The target is a sporulation protein from Bacillaceae.

Target sequence: MLAKLFNWFGPGMPKVDLVLSKTEYAPGEKVTGSFHLIGGLNQQTIQRLECDLMKKSPGNKPSLLQPITTVLMNRELEPKEESEYPFHFILPETLDLDDAETTYFLQTKLVLHNDAKTSDMDEIHIVIR

Starting minibinder: SALAEAMKLAPEAIYAAALALKGGKVDGPVFYRRLLSADGKTLTIYVDDGEGNEESFTLDEDEAREFVDLARNDPERHLEFLKKRLPKIFQ

Modelled complex:
């Protein structure tokens, strides 16, 4: 935990953070929020944002359930610049809720001009209605 | 399946087509979303060009096959496919 705080002075990479309105959702519910981009130490060209709905079960690699959205930008992100982009989607109606150890999360990737990527993950809790 | 291939299709093809038709007028981010139906039989594509135009179209398996083939192999016919289905985006 603390090692990450001391390490972030080095890379100069931009960051992405998906901020959601809440953490619990029902199948079929609209999920809303925003992408927050924070520029790194140098100007960089952003190619796109990608956001995917992922499923994770113990002992297995995360699997893609559904691509959600792509925001094509092809823009310069200035050092330390803060930008926001809207986010929303409709959660699938047919989620497997039988296994309490299965988790669902949104994986956000920020893709730079040189194909370097940085990512963010946001767990969401699916509630039965 | 062709729907699965359409789910993987790079959204840059949509953006490039929008720019080509509008003569470079699309300024700002282009939002592209894909929604597979619960039964897996149809795919809806939503495009927002950042200029107040938001449209969508829905593909069945045969339409998705045409969409993917055009996107990969025939840029002019791909543009016509999109223009027919996204008239506001490509106006």
């Amino acid at each position: 935990m603390l090692a990450k705080l001391f390490n972030w002075f080095g890379p100069g990479m931009p960051k992405v953070d998906l901020v959601l309105s809440k953490t619990e959702y029902a199948p079929g519910e609209k999920v809303t929020g925003s992408f927050h981009l924070i520029g790194g130490l140098n100007q960089q060209t952003i190619q796109r944002l990608e956001c995917d709905l992922m499923k994770k079960s113990p002992g297995n690699k995360p699997s893609l359930l559904q691509p959600i959205t792509t925001v094509l930008m092809n823009r310069e992100l200035e050092p330390k610049e803060e930008s926001e982009y809207p986010f929303h989607f409709i959660l699938p109606e047919t989620l497997d809720l039988d296994d309490a150890e299965t988790t669902y999360f949104l994986q956000t990737k920020l893709v730079l001009h040189n194909d370097a990527k940085t990512s963010d993950m946001d767990e969401i809790h699916i509630v039965i209605r | 399946s062709a729907l699965a291939e359409a789910m993987k299709l790079a959204p840059e093809a949509i953006y490039a087509a929008a720019l080509a038709l509008k003569g470079g007028k699309v300024d700002g981010p282009v939002f592209y979303r894909r929604l597979l139906s619960a039964d897996g039989k149809t795919l809806t594509i939503y495009v927002d060009d950042g200029e107040g135009n938001e449209e969508s179209f829905t593909l069945d398996e045969d339409e998705a096959r045409e969409f993917v083939d055009l996107a990969r192999n025939d840029p002019e016919r791909h543009l016509e496919f999109l223009k027919k289905r996204l008239p506001k985006i490509f106006q």

All structures and outcomes here are computed, by scoring the interfaces of predicted complexes, and none is measured.

Problem: What does F31R do in the binder's first strand?

Solution: Predicted affinity decreases. Phe31 rests against the target's Val71 and Pro86, whereas the arginine mutant cannot be placed reliably. A charged side chain probably suits this nonpolar patch poorly.

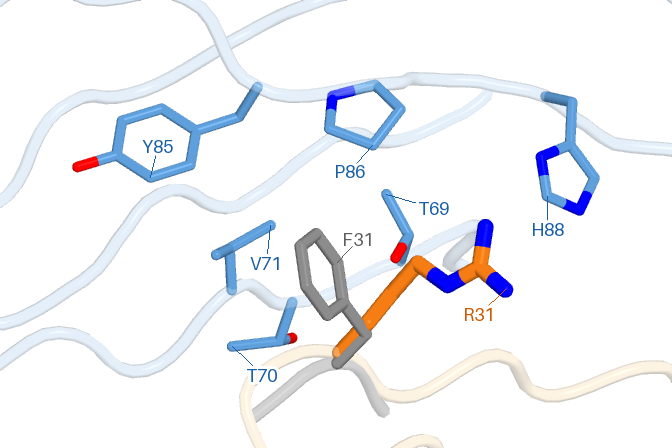
F31R laid onto the earlier pose, with the old side chain gray, the new one orange, and target residues, including Val71 and Pro86, blue. These views use one predicted model apiece and draw its polar contacts as dashes; the text follows the consensus of the predictions, so the two can differ.

Problem: How do V30W and F31W fare alongside P29G in the preceding loop?

Solution: The mutant is inferior by the score. In the incumbent, still the starting design, Pro29 touches target Tyr85, Val30 pairs its backbone with target Leu72, and Phe31 covers the nonpolar patch. The mutant's docking is uncertain. Added bulk or a looser loop could be responsible.

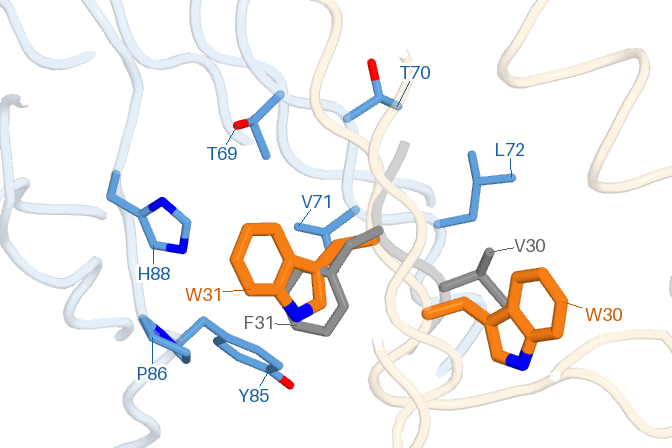
V30W and F31W near target Val71, Leu72 and Pro86.

Problem: What happens with E12D in the first helix, plus Y32M and L35R in the strand?

Solution: This is a predicted gain, and the mutant becomes the incumbent. Position 12 loses its salt bridge to target Arg48. Position 32 gives up a hydrogen bond to target Thr69 but stays paired with Thr70. Where Leu35 grazes target Gln66, Arg35 lies against Ile90. Binder Arg33 also moves from target Thr69 to His88, and Arg34 gains a backbone bond with target Ile68. Longer strand pairing may explain the gain, though no single mutation can claim it.

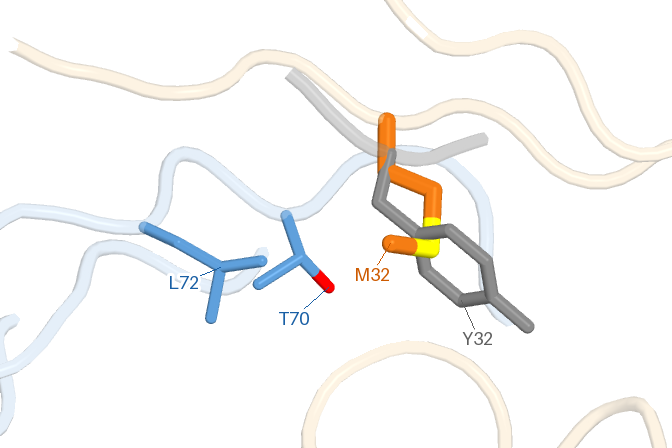
Y32M beside target Thr70 and Leu72.

Problem: What follows from reversing a charge on the strand with R35E?

Solution: Predicted affinity is about the same, so Arg35 stays. Both side chains lean on target Ile90, and binder Arg33 adds contact with target Phe89. The contact at 35 seems to rely on the side chain's carbon stem more than its charge.

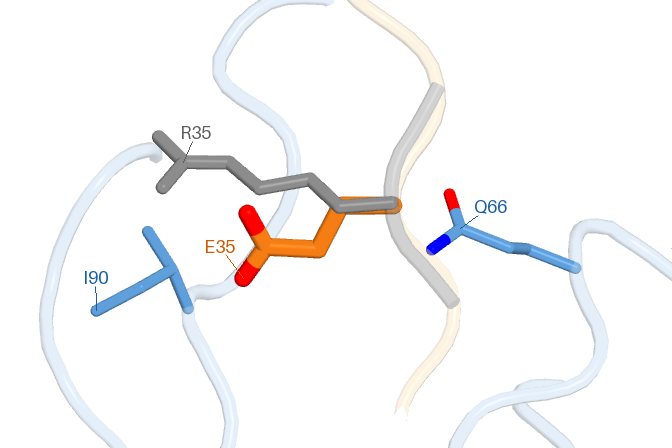
R35E with target Gln66 and Ile90.

Problem: How does the loop mutation P29W compare?

Solution: It brings a large predicted loss. The compact proline sits against target Tyr85, but with tryptophan no dependable binding mode emerges. The much larger ring may not fit there.

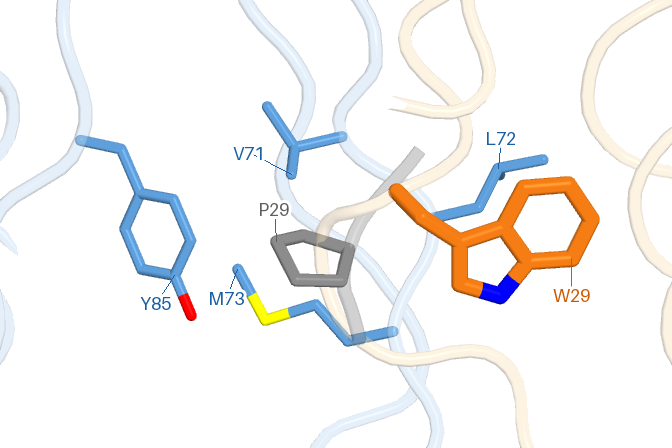
P29W near target Met73 and Tyr85.

Problem: What is the effect of F31T in the strand?

Solution: Predicted affinity increases, and Thr31 is carried forward. Phe31 contacts target Val71, Tyr85 and Pro86, while threonine only skims Thr69, Thr70 and Val71. Elsewhere, hydrogen bonds appear from binder Tyr15 to target Asn74 and from binder Arg34 to target Gln66. A small, strand-favoring residue may let the surrounding interface settle more closely.

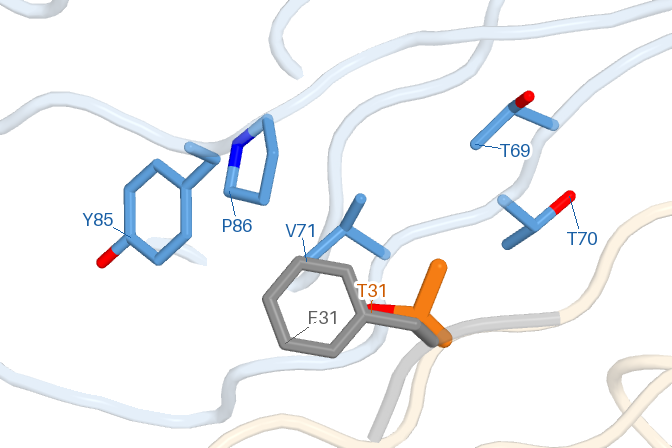
F31T facing target Thr69, Thr70, Val71, Tyr85 and Pro86.

Problem: Farther along the strand, what does R34W do?

Solution: The predicted effect is negative. Arg34 hydrogen-bonds with target Gln66, Ile68 and Thr70. Tryptophan keeps the Ile68 backbone bond and presses against Pro67 and Ile68, while binder Met32 gains a bond to target Thr69. These additions apparently do not repay the lost polar contacts.

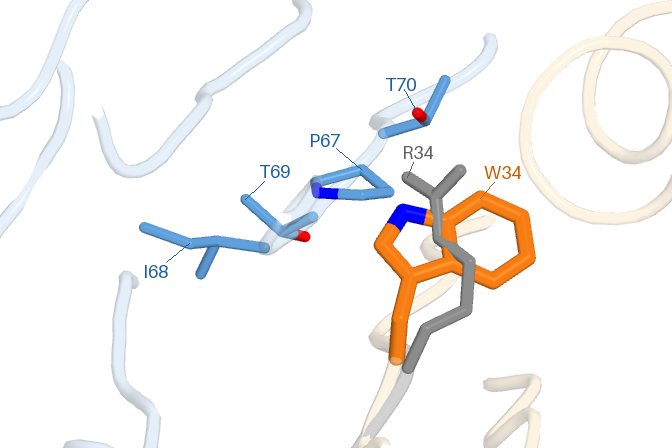
R34W beside target Pro67, Ile68 and Thr70.

Problem: How does M7V in the first helix fare?

Solution: Predicted affinity decreases sharply. Met7 reaches target Pro67, and the valine mutant has no well-defined placement. Valine is short, branches next to the backbone and is less suited to helices, any of which could matter.

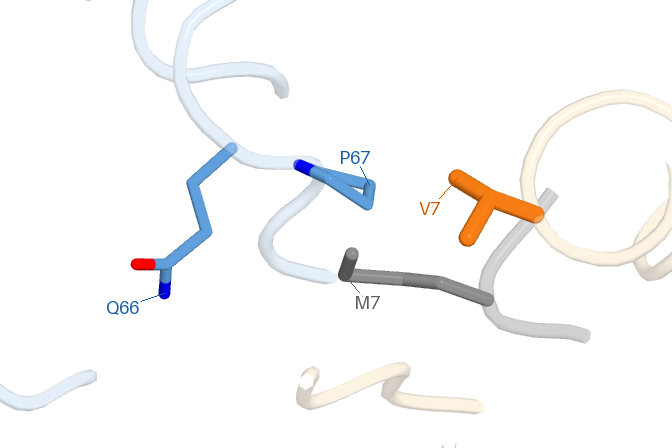
M7V near target Gln66 and Pro67.

Problem: What comes of V30A at the start of the strand?

Solution: The mutant is far inferior by the score. Val30 shares a backbone hydrogen bond with target Leu72. Alanine could make that bond too, yet the modelled complex becomes unreliable. Valine's preference for strands may be what holds the backbone in position.

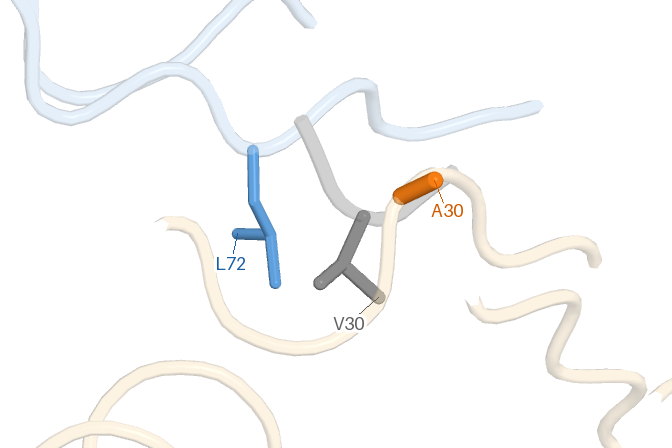
V30A opposite target Leu72.

Problem: What about R34L and R35E in the strand, with H78L in the third helix?

Solution: Together they give a predicted loss. The binder shifts, Leu34 merely brushes target Ile68 in place of arginine's hydrogen bonds, and position 35 leaves target Ile90. Position 78 has no lasting contact either way. Since R35E alone is neutral on an earlier incumbent, R34L is a plausible but unproven cause.

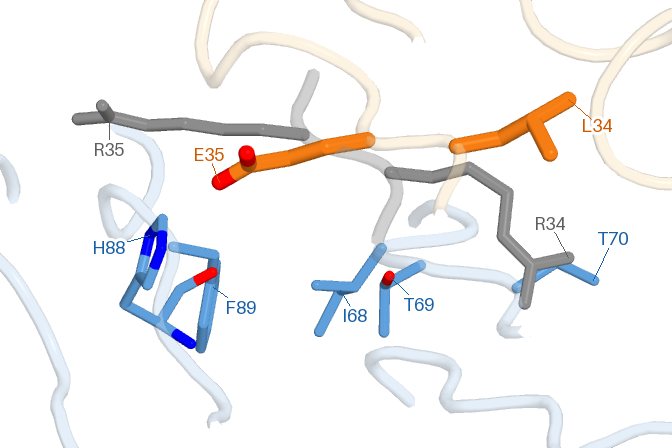
R34L and R35E near target Ile68, Thr70 and Phe89, with the old binder laid onto the new pose.

Problem: Where does the strand mutation T31L rank?

Solution: Its predicted effect is strongly negative. Thr31 sits lightly over target Thr69 through Val71, and leucine leaves the docking unresolved. Size alone is an unlikely explanation, because the larger phenylalanine does dock. Shape and strand preference may count too.

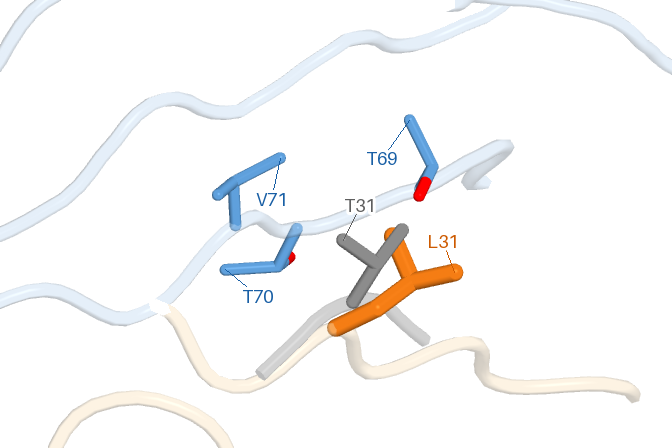
T31L facing target Thr69, Thr70 and Val71.

Problem: How does P11V in the first helix combine with R33Y and L36Q in the strand?

Solution: Predicted affinity decreases. Position 11 still meets target Thr70, and position 36 still grazes Gln66. Tyr33 keeps arginine's contact with target His88 and adds Thr69, while binder Val30 and Ala38 gain packing against target Leu72 and Glu93, respectively. The contacts do not explain the loss.

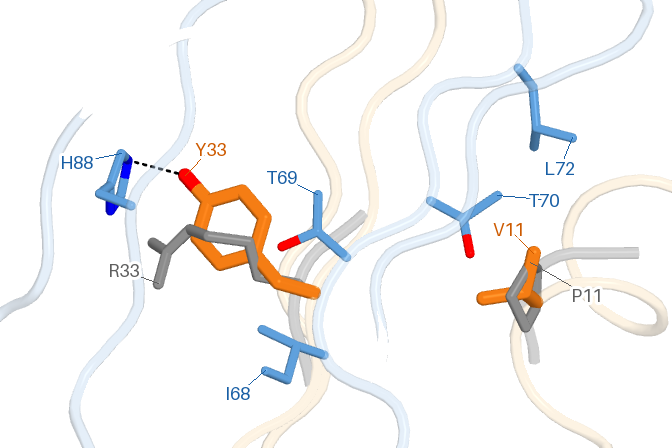
R33Y and P11V with target Thr69, Thr70 and His88.

Problem: What do M7N, P29T and R33N do across helix, loop and strand?

Solution: The mutant is roughly level by the score, and the incumbent stays. Asn7 and Thr29 preserve the contacts with target Pro67 and Tyr85. Position 33 trades target His88 for a hydrogen bond to Thr69. Binder Asp12 forms a salt bridge with target Arg48, while Arg34 loses its bond to target Gln66. These changes may be individually mild or may cancel out.

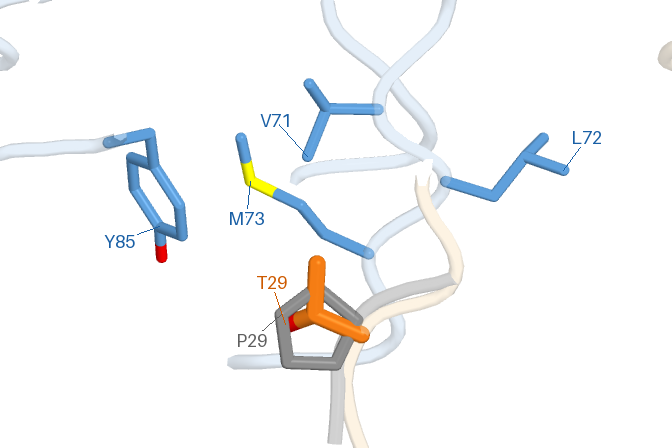
P29T near target Met73 and Tyr85.

Problem: What is the result of M7Y in the first helix?

Solution: A large predicted loss follows. Methionine's contact with target Pro67 gives way to an uncertain complex. With valine also disfavored and asparagine tolerated in combination, this site may reject bulky rings and branching near the backbone.

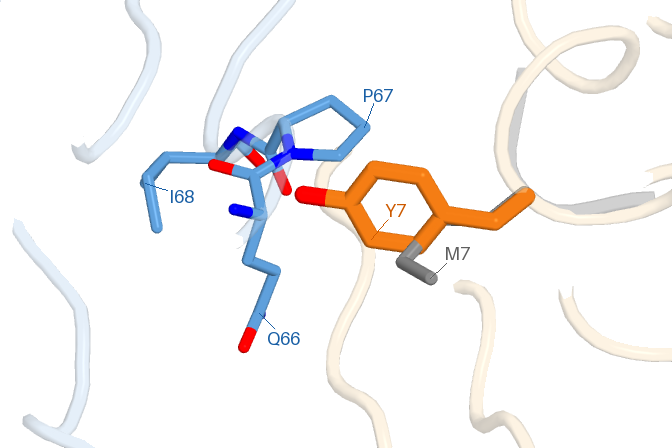
M7Y laid onto the earlier pose, near target Gln66, Pro67 and Ile68.

Problem: How does M32V in the strand compare?

Solution: It is far superior by the score and becomes the incumbent. Methionine and valine make the same backbone bond with target Thr70, so that contact does not explain the jump. Valine's strand preference may steady the segment that pairs with the target.

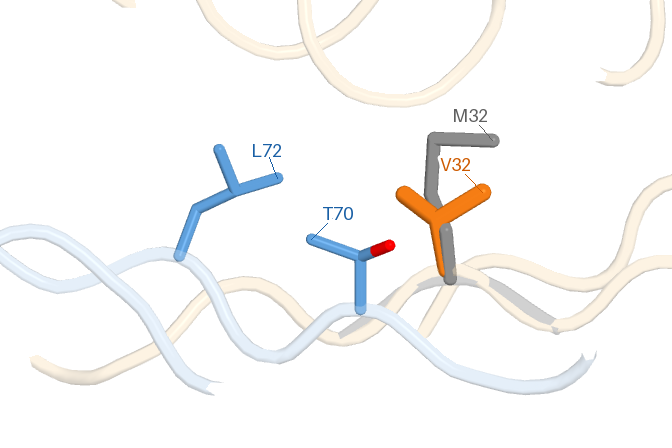
M32V beside target Thr70 and Leu72.

Problem: What happens with A18K in the first helix, L36M in the strand and I89V near the binder's C-terminus?

Solution: Predicted affinity is essentially unchanged, and none is kept. Positions 18 and 89 make no stable target contact before or after, and position 36 stays at the fringe of target Gln66. Binder Met7 loses its contact with Gln66, at little apparent cost.

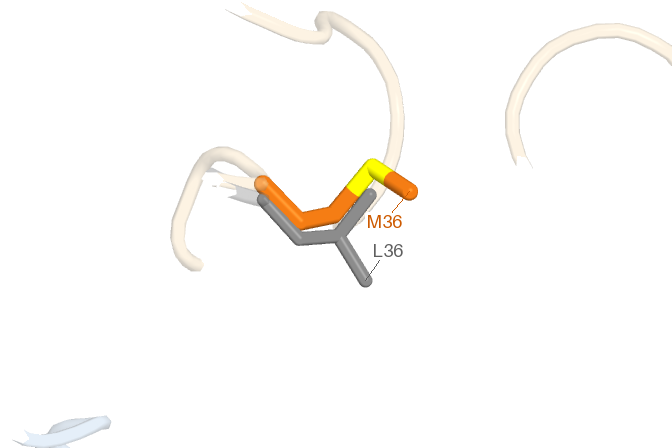
L36M, with no target residue near enough to be drawn.

The best design overall is the M32V mutant, which differs from the start by E12D, F31T, Y32V and L35R. Its predicted affinity is far higher, and its interface is modelled with confidence.

Final sequence: SALAEAMKLAPDAIYAAALALKGGKVDGPVTVRRRLSADGKTLTIYVDDGEGNEESFTLDEDEAREFVDLARNDPERHLEFLKKRLPKIFQ

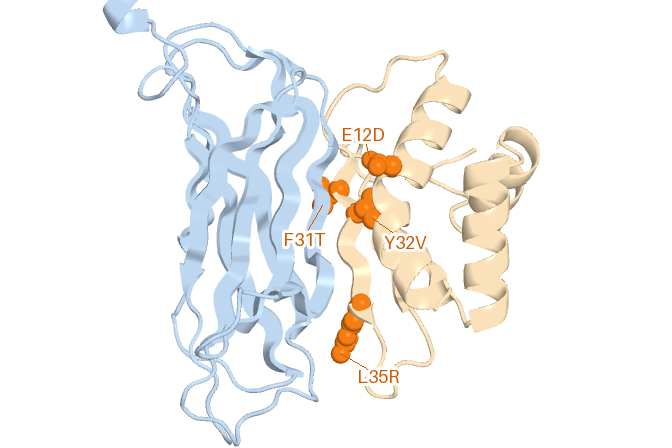
The final complex, with the target pale blue, the binder pale orange and side chains that differ from the start as orange spheres.

The predictions favor a binder strand that pairs with the target's own, joining the backbones of binder positions 30, 32 and 34 to target Leu72, Thr70 and Ile68. Small, beta-branched residues do best at its start: Val30, Thr31 and Val32. Arg34 adds hydrogen bonds to target Gln66 and Thr70, and Arg33 and Arg35 rest on target His88 and Ile90, with either charge tolerated at 35.

Around the strand, the predictions favor a flexible Met7 against target Gln66 and Pro67, and a compact residue at 29 against Tyr85. The best design also keeps Pro11 on target Thr70 and Tyr15 at Leu72 and Asn74. The choices to avoid are valine or tyrosine at 7, tryptophan at 29 or 34, alanine at 30, and arginine or leucine at 31.